Q: What surface does the binder cover on its target, the bacterial large ribosomal subunit protein bL17?

The target sequence is: MRHRKAGKKLSRNASHRRALLRNLVTELLRHGRIKTTLAKAKAMQSVAEKMITLGKRGDLHARRQALSFIQSKDMVHELFDTIAARYADRHGGYTRVLKLGQRQGDAAHIAIIELVEEK

The starting design, a 94-residue minibinder, is: NPELDRMENALLDLVMATAEVIFGLGPDNLVDEEDLEDLVEMAEGFPEARAVLEEVLREGTFSEEQQDRVQAAFKRAFDALEAAQEEARRRAAQ

The two are predicted to dock like this:
């Protein structure tokens, strides 16, 4: 049996992948840091920084964009009212990825992704 | 602007699908050809990212350098969409 692609398999699973990414970004914003695989940390980084850029902009359009992705009114309020203010003087680089090495059993590369602290 | 919103959603989908391919890589970074064909097709509106994914498809491996390049391409694509959305808001306010 050949593994002929079933059309756009990756495209058809977009809602599940979007939910995973949404949850990871929301958890990062909620807790300020999360521990995950290196691959997930790298993949979510640009999206998380996009959300912080929207929060810095602060207008209604940016708020609607953030809400369409995060889908949590409470987290969008926190992003716009508290988190983004931390980065008023910073131009990008709002997150960092810290490699923790490989886990023994499955050899997964583990990392922490965290919001950069600003005073 | 509905078209810019659709492009942003498409970019998010591409980022997610690319992450799933990267999640599945073994230590040799070998790729599934069908997965990369799907990624290249999803990247149609994002030429910088598509170029990296086409290299990966031709080579059969997704090196850490290429992974970093495609993530940089994603960041630039988000920046370009943000600039386009900013411009659209300016014109609507005139």
């Amino acid at each position: 049996m050949r593994h002929r692609k079933a059309g756009k398999k990756l495209s058809r699973n977009a809602s599940h992948r979007r939910a995973l990414l949404r949850n990871l970004v929301t958890e990062l914003l909620r807790h300020g840091r999360i521990k995950t695989t290196l691959a997930k940390a790298k993949a979510m980084q640009s999206v998380a920084e996009k959300m912080i850029t929207l929060g810095k902009r602060g207008d209604l359009h940016a708020r609607r964009q953030a809400l369409s992705f995060i889908q949590s009114k409470d987290m969008v309020h926190e992003l716009f009212d508290t988190i983004a203010a931390r980065y008023a003087d910073r131009h990008g680089g709002y997150t960092r990825v810290l490699k923790l090495g490989q886990r023994q059993g499955d050899a997964a590369h583990i990392a922490i992704i965290e919001l950069v602290e600003e005073k | 602007n509905p078209e810019l919103d659709r492009m942003e959603n498409a970019l998010l989908d591409l980022v997610m699908a690319t992450a799933e391919v990267i999640f599945g890589l073994g230590p040799d970074n070998l790729v599934d050809e069908e997965d990369l064909e799907d990624l290249v097709e999803m990247a149609e509106g994002f030429p910088e990212a598509r170029a990296v994914l086409e290299e990966v498809l031709r080579e059969g491996t997704f090196s850490e350098e290429q992974q970093d390049r495609v993530q940089a391409a994603f960041k630039r694509a988000f920046d370009a969409l943000e600039a386009a959305q900013e411009e659209a808001r300016r014109r609507a306010a005139q």

A: It covers a mostly helical surface rich in positive charge. The target's Arg17, Arg18, Lys42, Lys50 and Arg57 lie among nonpolar residues such as Leu10, Leu20, Leu21 and Ala39, and the binder meets them with helices 1, 2 and 4. All structures and outcomes here are computed, not measured, so real binding may differ.

Q: Each trial is compared with the best design so far, called the reference. The binder's Leu12, in helix 1, has no steady target contact. Is L12V predicted to leave binding intact?

A: No, it is predicted to impair binding, and no reliable bound arrangement emerges. The starting contacts don't explain this, though valine, branched close to the backbone, may suit the helix less well.

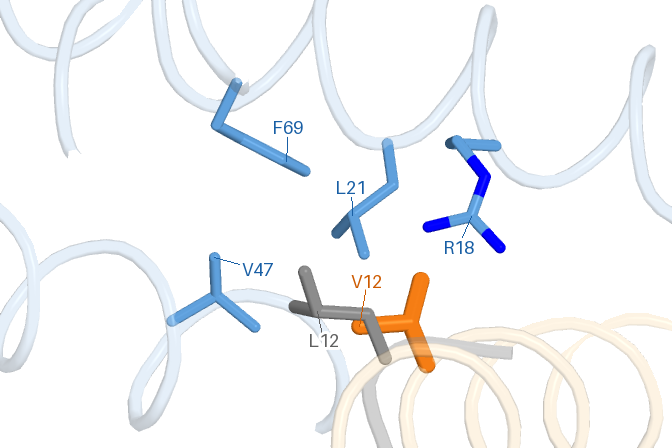
L12V near the target's Arg18, Leu21, Val47 and Phe69, with the old side chain gray, the new one orange and target residues blue. Only one of the repeated predictions is pictured each time, with dashes for its possible hydrogen bonds; only those that persist from model to model count as bonds in the text.

Q: The binder's Glu41, in helix 2, makes no lasting contact with the target. Is the E41W variant expected to bind more tightly than the reference?

A: No, about as tightly. Trp41 finds no steady partner either, so its large ring probably adds little to the interface. The reference stays.

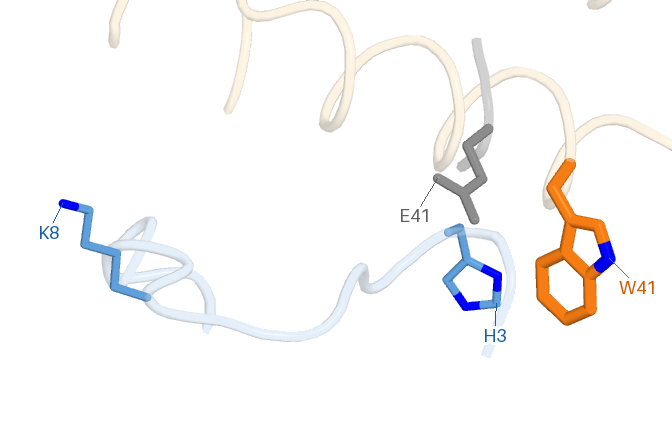
E41W with the target's His3 and Lys8.

Q: The binder's Phe23, in helix 1, rests against the target's Leu20, Ala39 and Lys40. Evaluate the effect of F23K on affinity.

A: Predicted affinity decreases, and the binder has no convincing placement. Lysine probably cannot replace the ring's nonpolar packing, and it brings positive charge close to the target's Lys40.

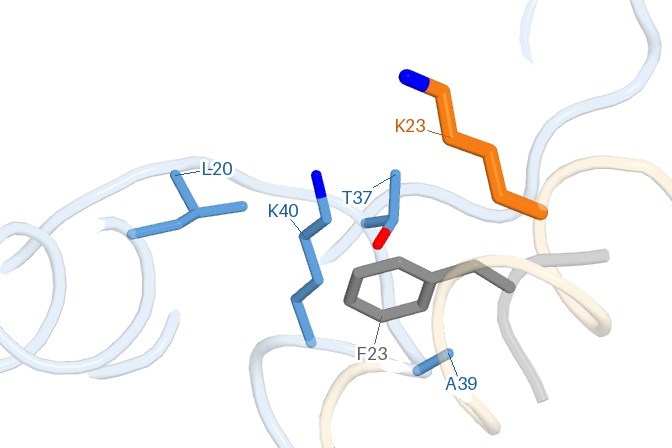
F23K with the target's Leu20, Thr37, Ala39 and Lys40.

Q: The binder's Met42, in helix 2, grazes the target's Leu10, and its Arg89, in helix 4, sits near the like-charged Arg57. Would M42L+R89W strengthen the modelled grip?

A: No, the modelled grip weakens, and the complex becomes uncertain. Any relief of charge repulsion seems to be outweighed, but the cost could come from either change.

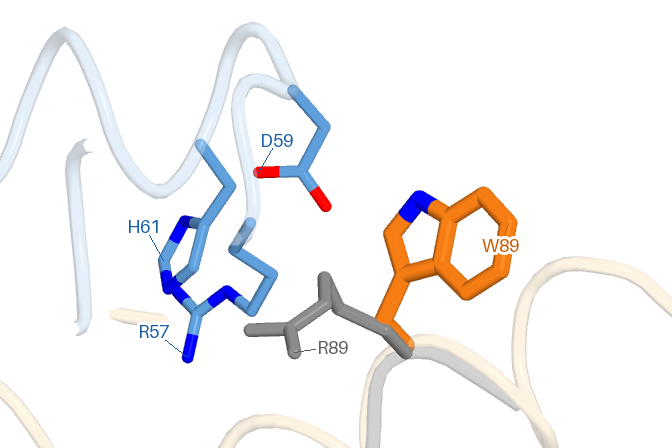
R89W, with the variant laid onto the earlier design's pose, beside the target's Arg57, Asp59 and His61.

Q: The binder's Lys75, in helix 4, lightly touches the target's Ser46 and Glu49. How does K75R change predicted affinity?

A: It probably leaves it unchanged. Arg75 forms a salt bridge with Glu49, but exposed charge pairs compete with water and may bring little net gain. The starting design remains the reference.

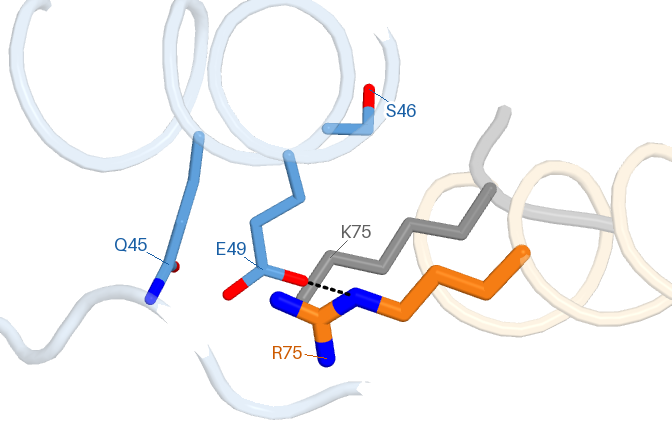
K75R with the target's Gln45, Ser46 and Glu49.

Q: The binder's Glu8, in helix 1, forms a salt bridge with the target's Lys50 and a hydrogen bond to Gln65. Its Asp38, in helix 2, lies against the target's Leu10. Does E8D+D38Y leave predicted binding intact?

A: Yes, and it improves predicted binding. Asp8 keeps the same partners with a shorter side chain, while Tyr38 packs against both Leu10 and Ser11. A ring may suit leucine better than a carboxylate does, but neither change can be credited alone. Both enter the reference.

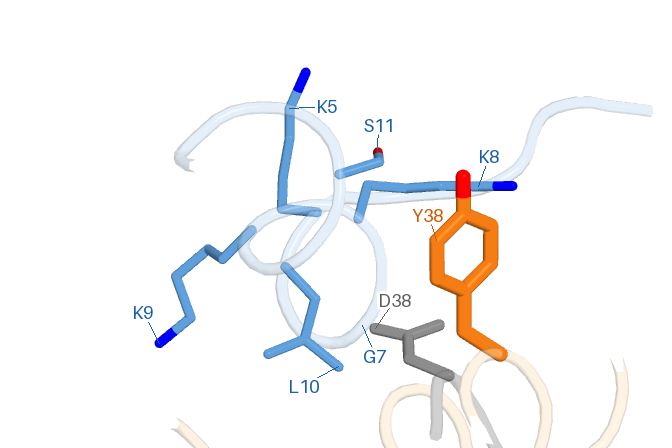
D38Y with the target's Lys8, Lys9, Leu10 and Ser11.

Q: The binder's Ala19, in helix 1, just brushes the target's Ala43. Is the A19H variant expected to bind more tightly than the reference?

A: No, much less tightly, with no dependable bound position. The two surfaces probably approach too closely here to admit a bulky, polar ring.

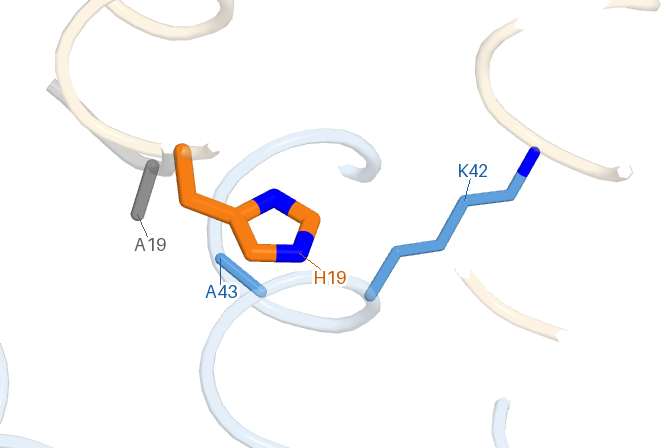
A19H with the target's Lys42 and Ala43.

Q: The binder's Asp5, early in helix 1, has no regular partner on the target. Evaluate the effect of D5N on affinity.

A: Predicted affinity increases. Asn5 settles against the target's His61. Further along the binder, Asp8 gains a salt bridge with Arg57 while giving up a hydrogen bond to Gln65, Leu12 meets Gln65, and Val15 meets Val47. The neutral amide may let this end of the helix sit more snugly. D5N is carried forward.

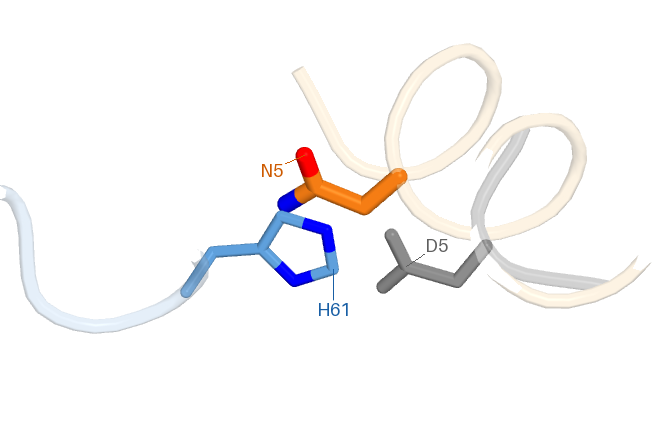
D5N with the target's His61.

Q: The binder's Asp8 now pairs with the target's Lys50 and Arg57 and retains a backbone hydrogen bond with Gln65. Its Val21, also in helix 1, grazes the target's Leu10. Would D8N+V21F strengthen the modelled grip?

A: No, the modelled grip weakens greatly, and no credible complex forms. Asparagine has aspartate's shape without its charge, so lost salt bridges are a plausible cause. Crowding by Phe21 could also contribute.

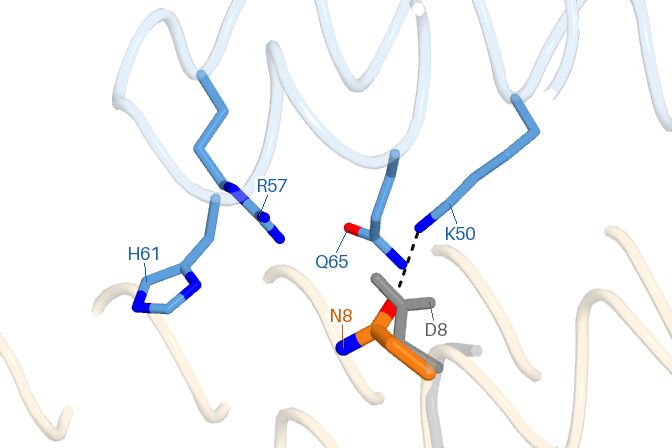
D8N with the target's Lys50, Arg57, His61 and Gln65.

Q: The binder's Glu64, in helix 4, makes a salt bridge with the target's Lys42. How does E64M change predicted affinity?

A: It probably leaves it unchanged. Met64 only skims Lys42, so that bridge looks dispensable, perhaps because the binder's Asp68 pairs with the same lysine. The reference keeps Glu64.

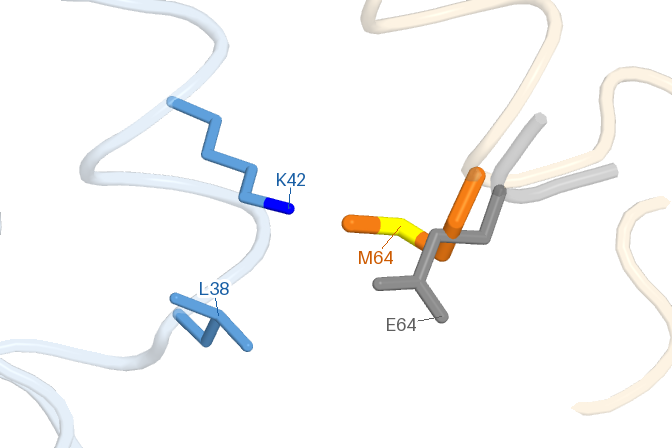
E64M with the target's Leu38 and Lys42.

Q: The binder's Asp8 pairs with the target's Lys50 and Arg57, and its Glu64 with Lys42. Does D8V+E64Q leave predicted binding intact?

A: No, it severely impairs predicted binding, leaving the binder's placement unresolved. Since position 64 tolerates losing its charge to methionine, suspicion falls mainly on Val8, which cannot pair with either basic residue. This trial does not isolate it, however.

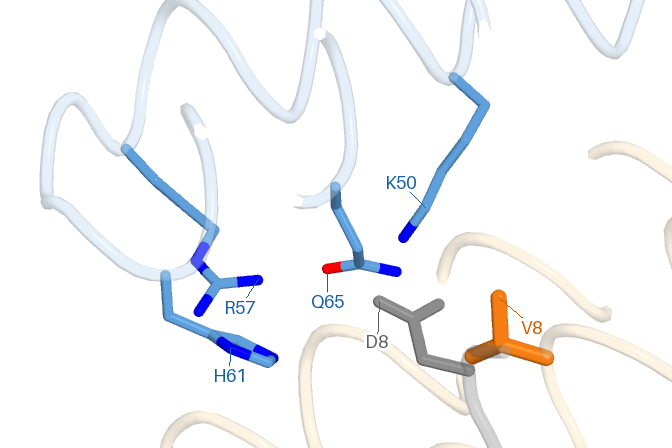
D8V with the target's Lys50, Arg57, His61 and Gln65.

Q: The binder's Arg89 lies against the target's Arg57, one of the partners of the binder's Asp8. Is the D8M+R89E variant expected to bind more tightly than the reference?

A: No, far less tightly, again without a trustworthy complex. Glu89 could in principle attract Arg57, but it does not rescue this variant. Asparagine, valine and methionine all remove the charge at position 8, which suggests that the charge matters, although each comes with a second change.

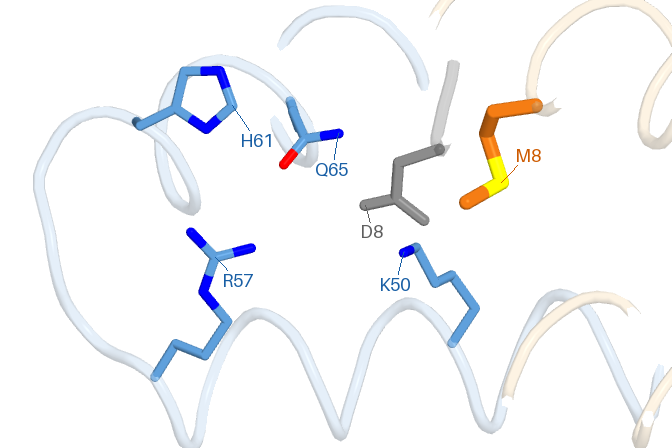
D8M with the target's Lys50, Arg57, His61 and Gln65.

Q: The binder's Gln71, in helix 4, touches the target's Ala43 and hydrogen-bonds to Ser46. Evaluate the effect of Q71H on affinity.

A: Predicted affinity increases. His71 gives up that hydrogen bond and packs against Lys42 and Ala43, where a flat ring may fit better than a flexible amide. Other contacts shift too: the binder's Glu20 reaches Ala14 and its Phe78 reaches Ser46, while its Ala19 leaves Leu21 and its Ile22 leaves Ala43. Q71H joins the reference.

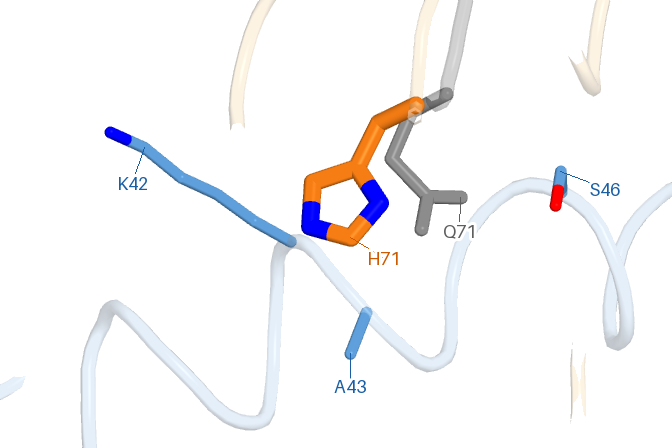
Q71H with the target's Lys42, Ala43 and Ser46.

Q: The binder's Glu20, in helix 1, lies against the target's Ala14, Arg17 and Arg18, forming a salt bridge with Arg18. Its Phe78, in helix 4, covers the target's Ser46 and Lys50. Would E20D+F78Q strengthen the modelled grip?

A: No, the modelled grip is much weaker. Asp20 moves its salt bridge to Arg17 and touches Leu10 in place of Ala14 and Arg18. Gln78 hydrogen-bonds to Lys50 and touches Thr53, and the binder's Glu82 loses its bridge to Arg57. Losing the ring may be costly, and aspartate favors helices less than glutamate does, but the effects cannot be separated.

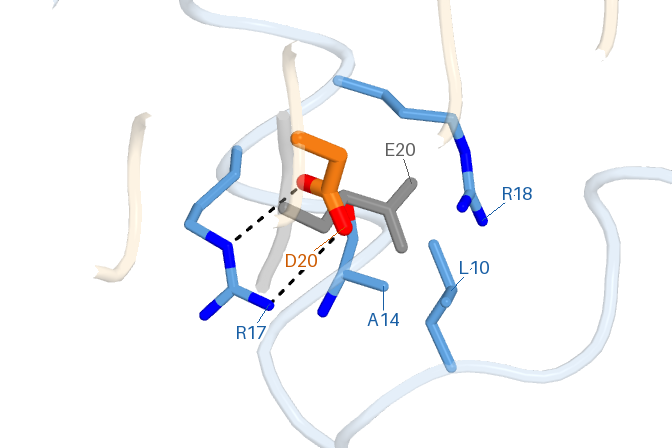
E20D with the target's Leu10, Ala14, Arg17 and Arg18.

Q: The binder's Glu34, in helix 2, makes glancing contact with the target's Lys5 and Lys8. How does E34D change predicted affinity?

A: It probably leaves it unchanged. Asp34 still brushes Lys8, which the binder's Tyr38 now also touches. Side-chain length seems to matter little at so loose a contact, and the reference stays.

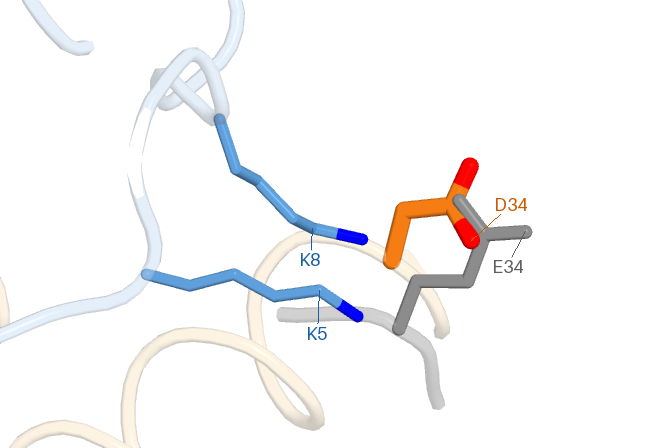
E34D with the target's Lys5 and Lys8.

Q: The binder's Asp68, in helix 4, forms a salt bridge with the target's Lys42. Does D68Y leave predicted binding intact?

A: No, predicted binding suffers greatly. Tyr68 loses the bridge and finds no steady contact to replace it. The contrast with E64M suggests that Asp68 is the more important partner for Lys42, though tyrosine's bulk may add to the cost.

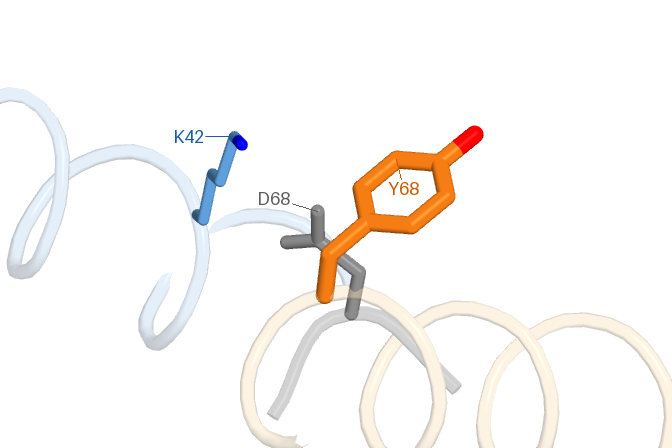
D68Y with the target's Lys42.

Q: The binder's Glu20 pairs with the target's Arg18, packs against Ala14 and Arg17, and has a backbone hydrogen bond with Arg17. Is the E20A variant expected to bind more tightly than the reference?

A: Yes, more tightly. Ala20 loses the salt bridge but keeps the packing and the backbone hydrogen bond, and the binder's Ala19 regains contact with Leu21. A small, helix-favoring residue may allow a closer fit that is worth more than the charge pair. E20A is carried forward.

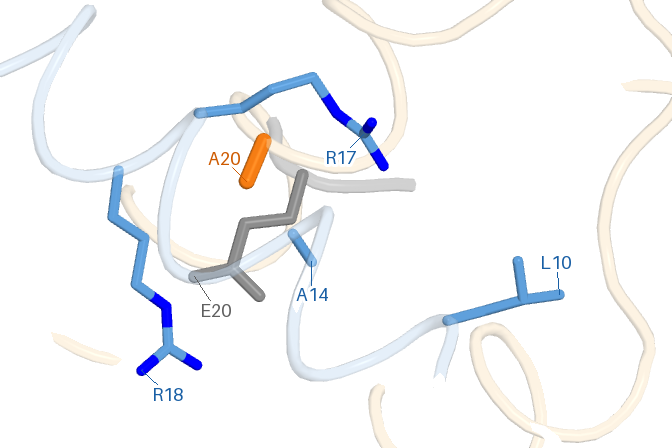
E20A with the target's Leu10, Ala14, Arg17 and Arg18.

Q: Which design is best overall?

A: The one carrying D5N+E8D+E20A+D38Y+Q71H. It is predicted to bind far better than the starting design, and its interface is modelled with confidence.

Its sequence is: NPELNRMDNALLDLVMATAAVIFGLGPDNLVDEEDLEYLVEMAEGFPEARAVLEEVLREGTFSEEQQDRVHAAFKRAFDALEAAQEEARRRAAQ

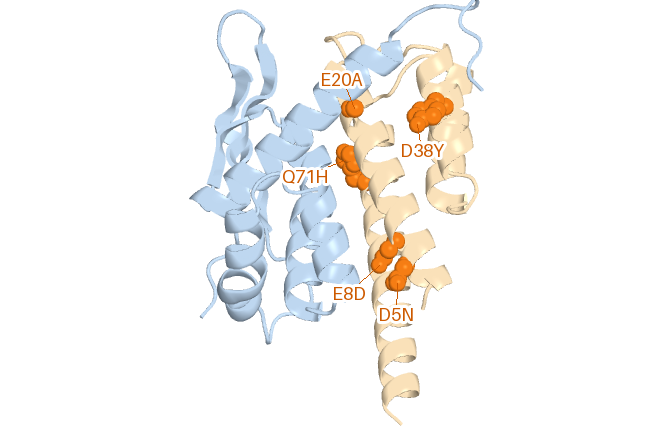
The whole final complex, with the target pale blue, the binder pale orange and side chains that differ from the start as orange spheres.

Q: What does this target want from a binder?

A: The predictions favor close nonpolar packing along binder helix 1. Phe23 sits among the target's Leu20, Leu21, Leu24 and Ala43, Met16 meets Leu21 and Phe69, and Leu12 and Val15 meet Val47. Alanine suits binder positions 19 and 20, and neutral Asn5 hydrogen-bonds to the target's His61.

They also favor acids in particular places: binder position 68 facing the target's Lys42 and, on less direct evidence, position 8 facing Lys50 and Arg57. On binder helix 4, a histidine ring suits position 71, against the target's Lys42 and Ala43, and Phe78 is probably worth keeping over Lys50. The binder's Tyr38 is less certain, since it arrives with E8D and is not among the main final contacts.

The predictions argue against valine at binder position 12, bulk at 19, positive charge at 23, and giving up the acid at 68 or, probably, 8. The changes tried at 34, 41, 64 and 75 make little predicted difference, so a salt bridge seems valuable here only when it is well placed.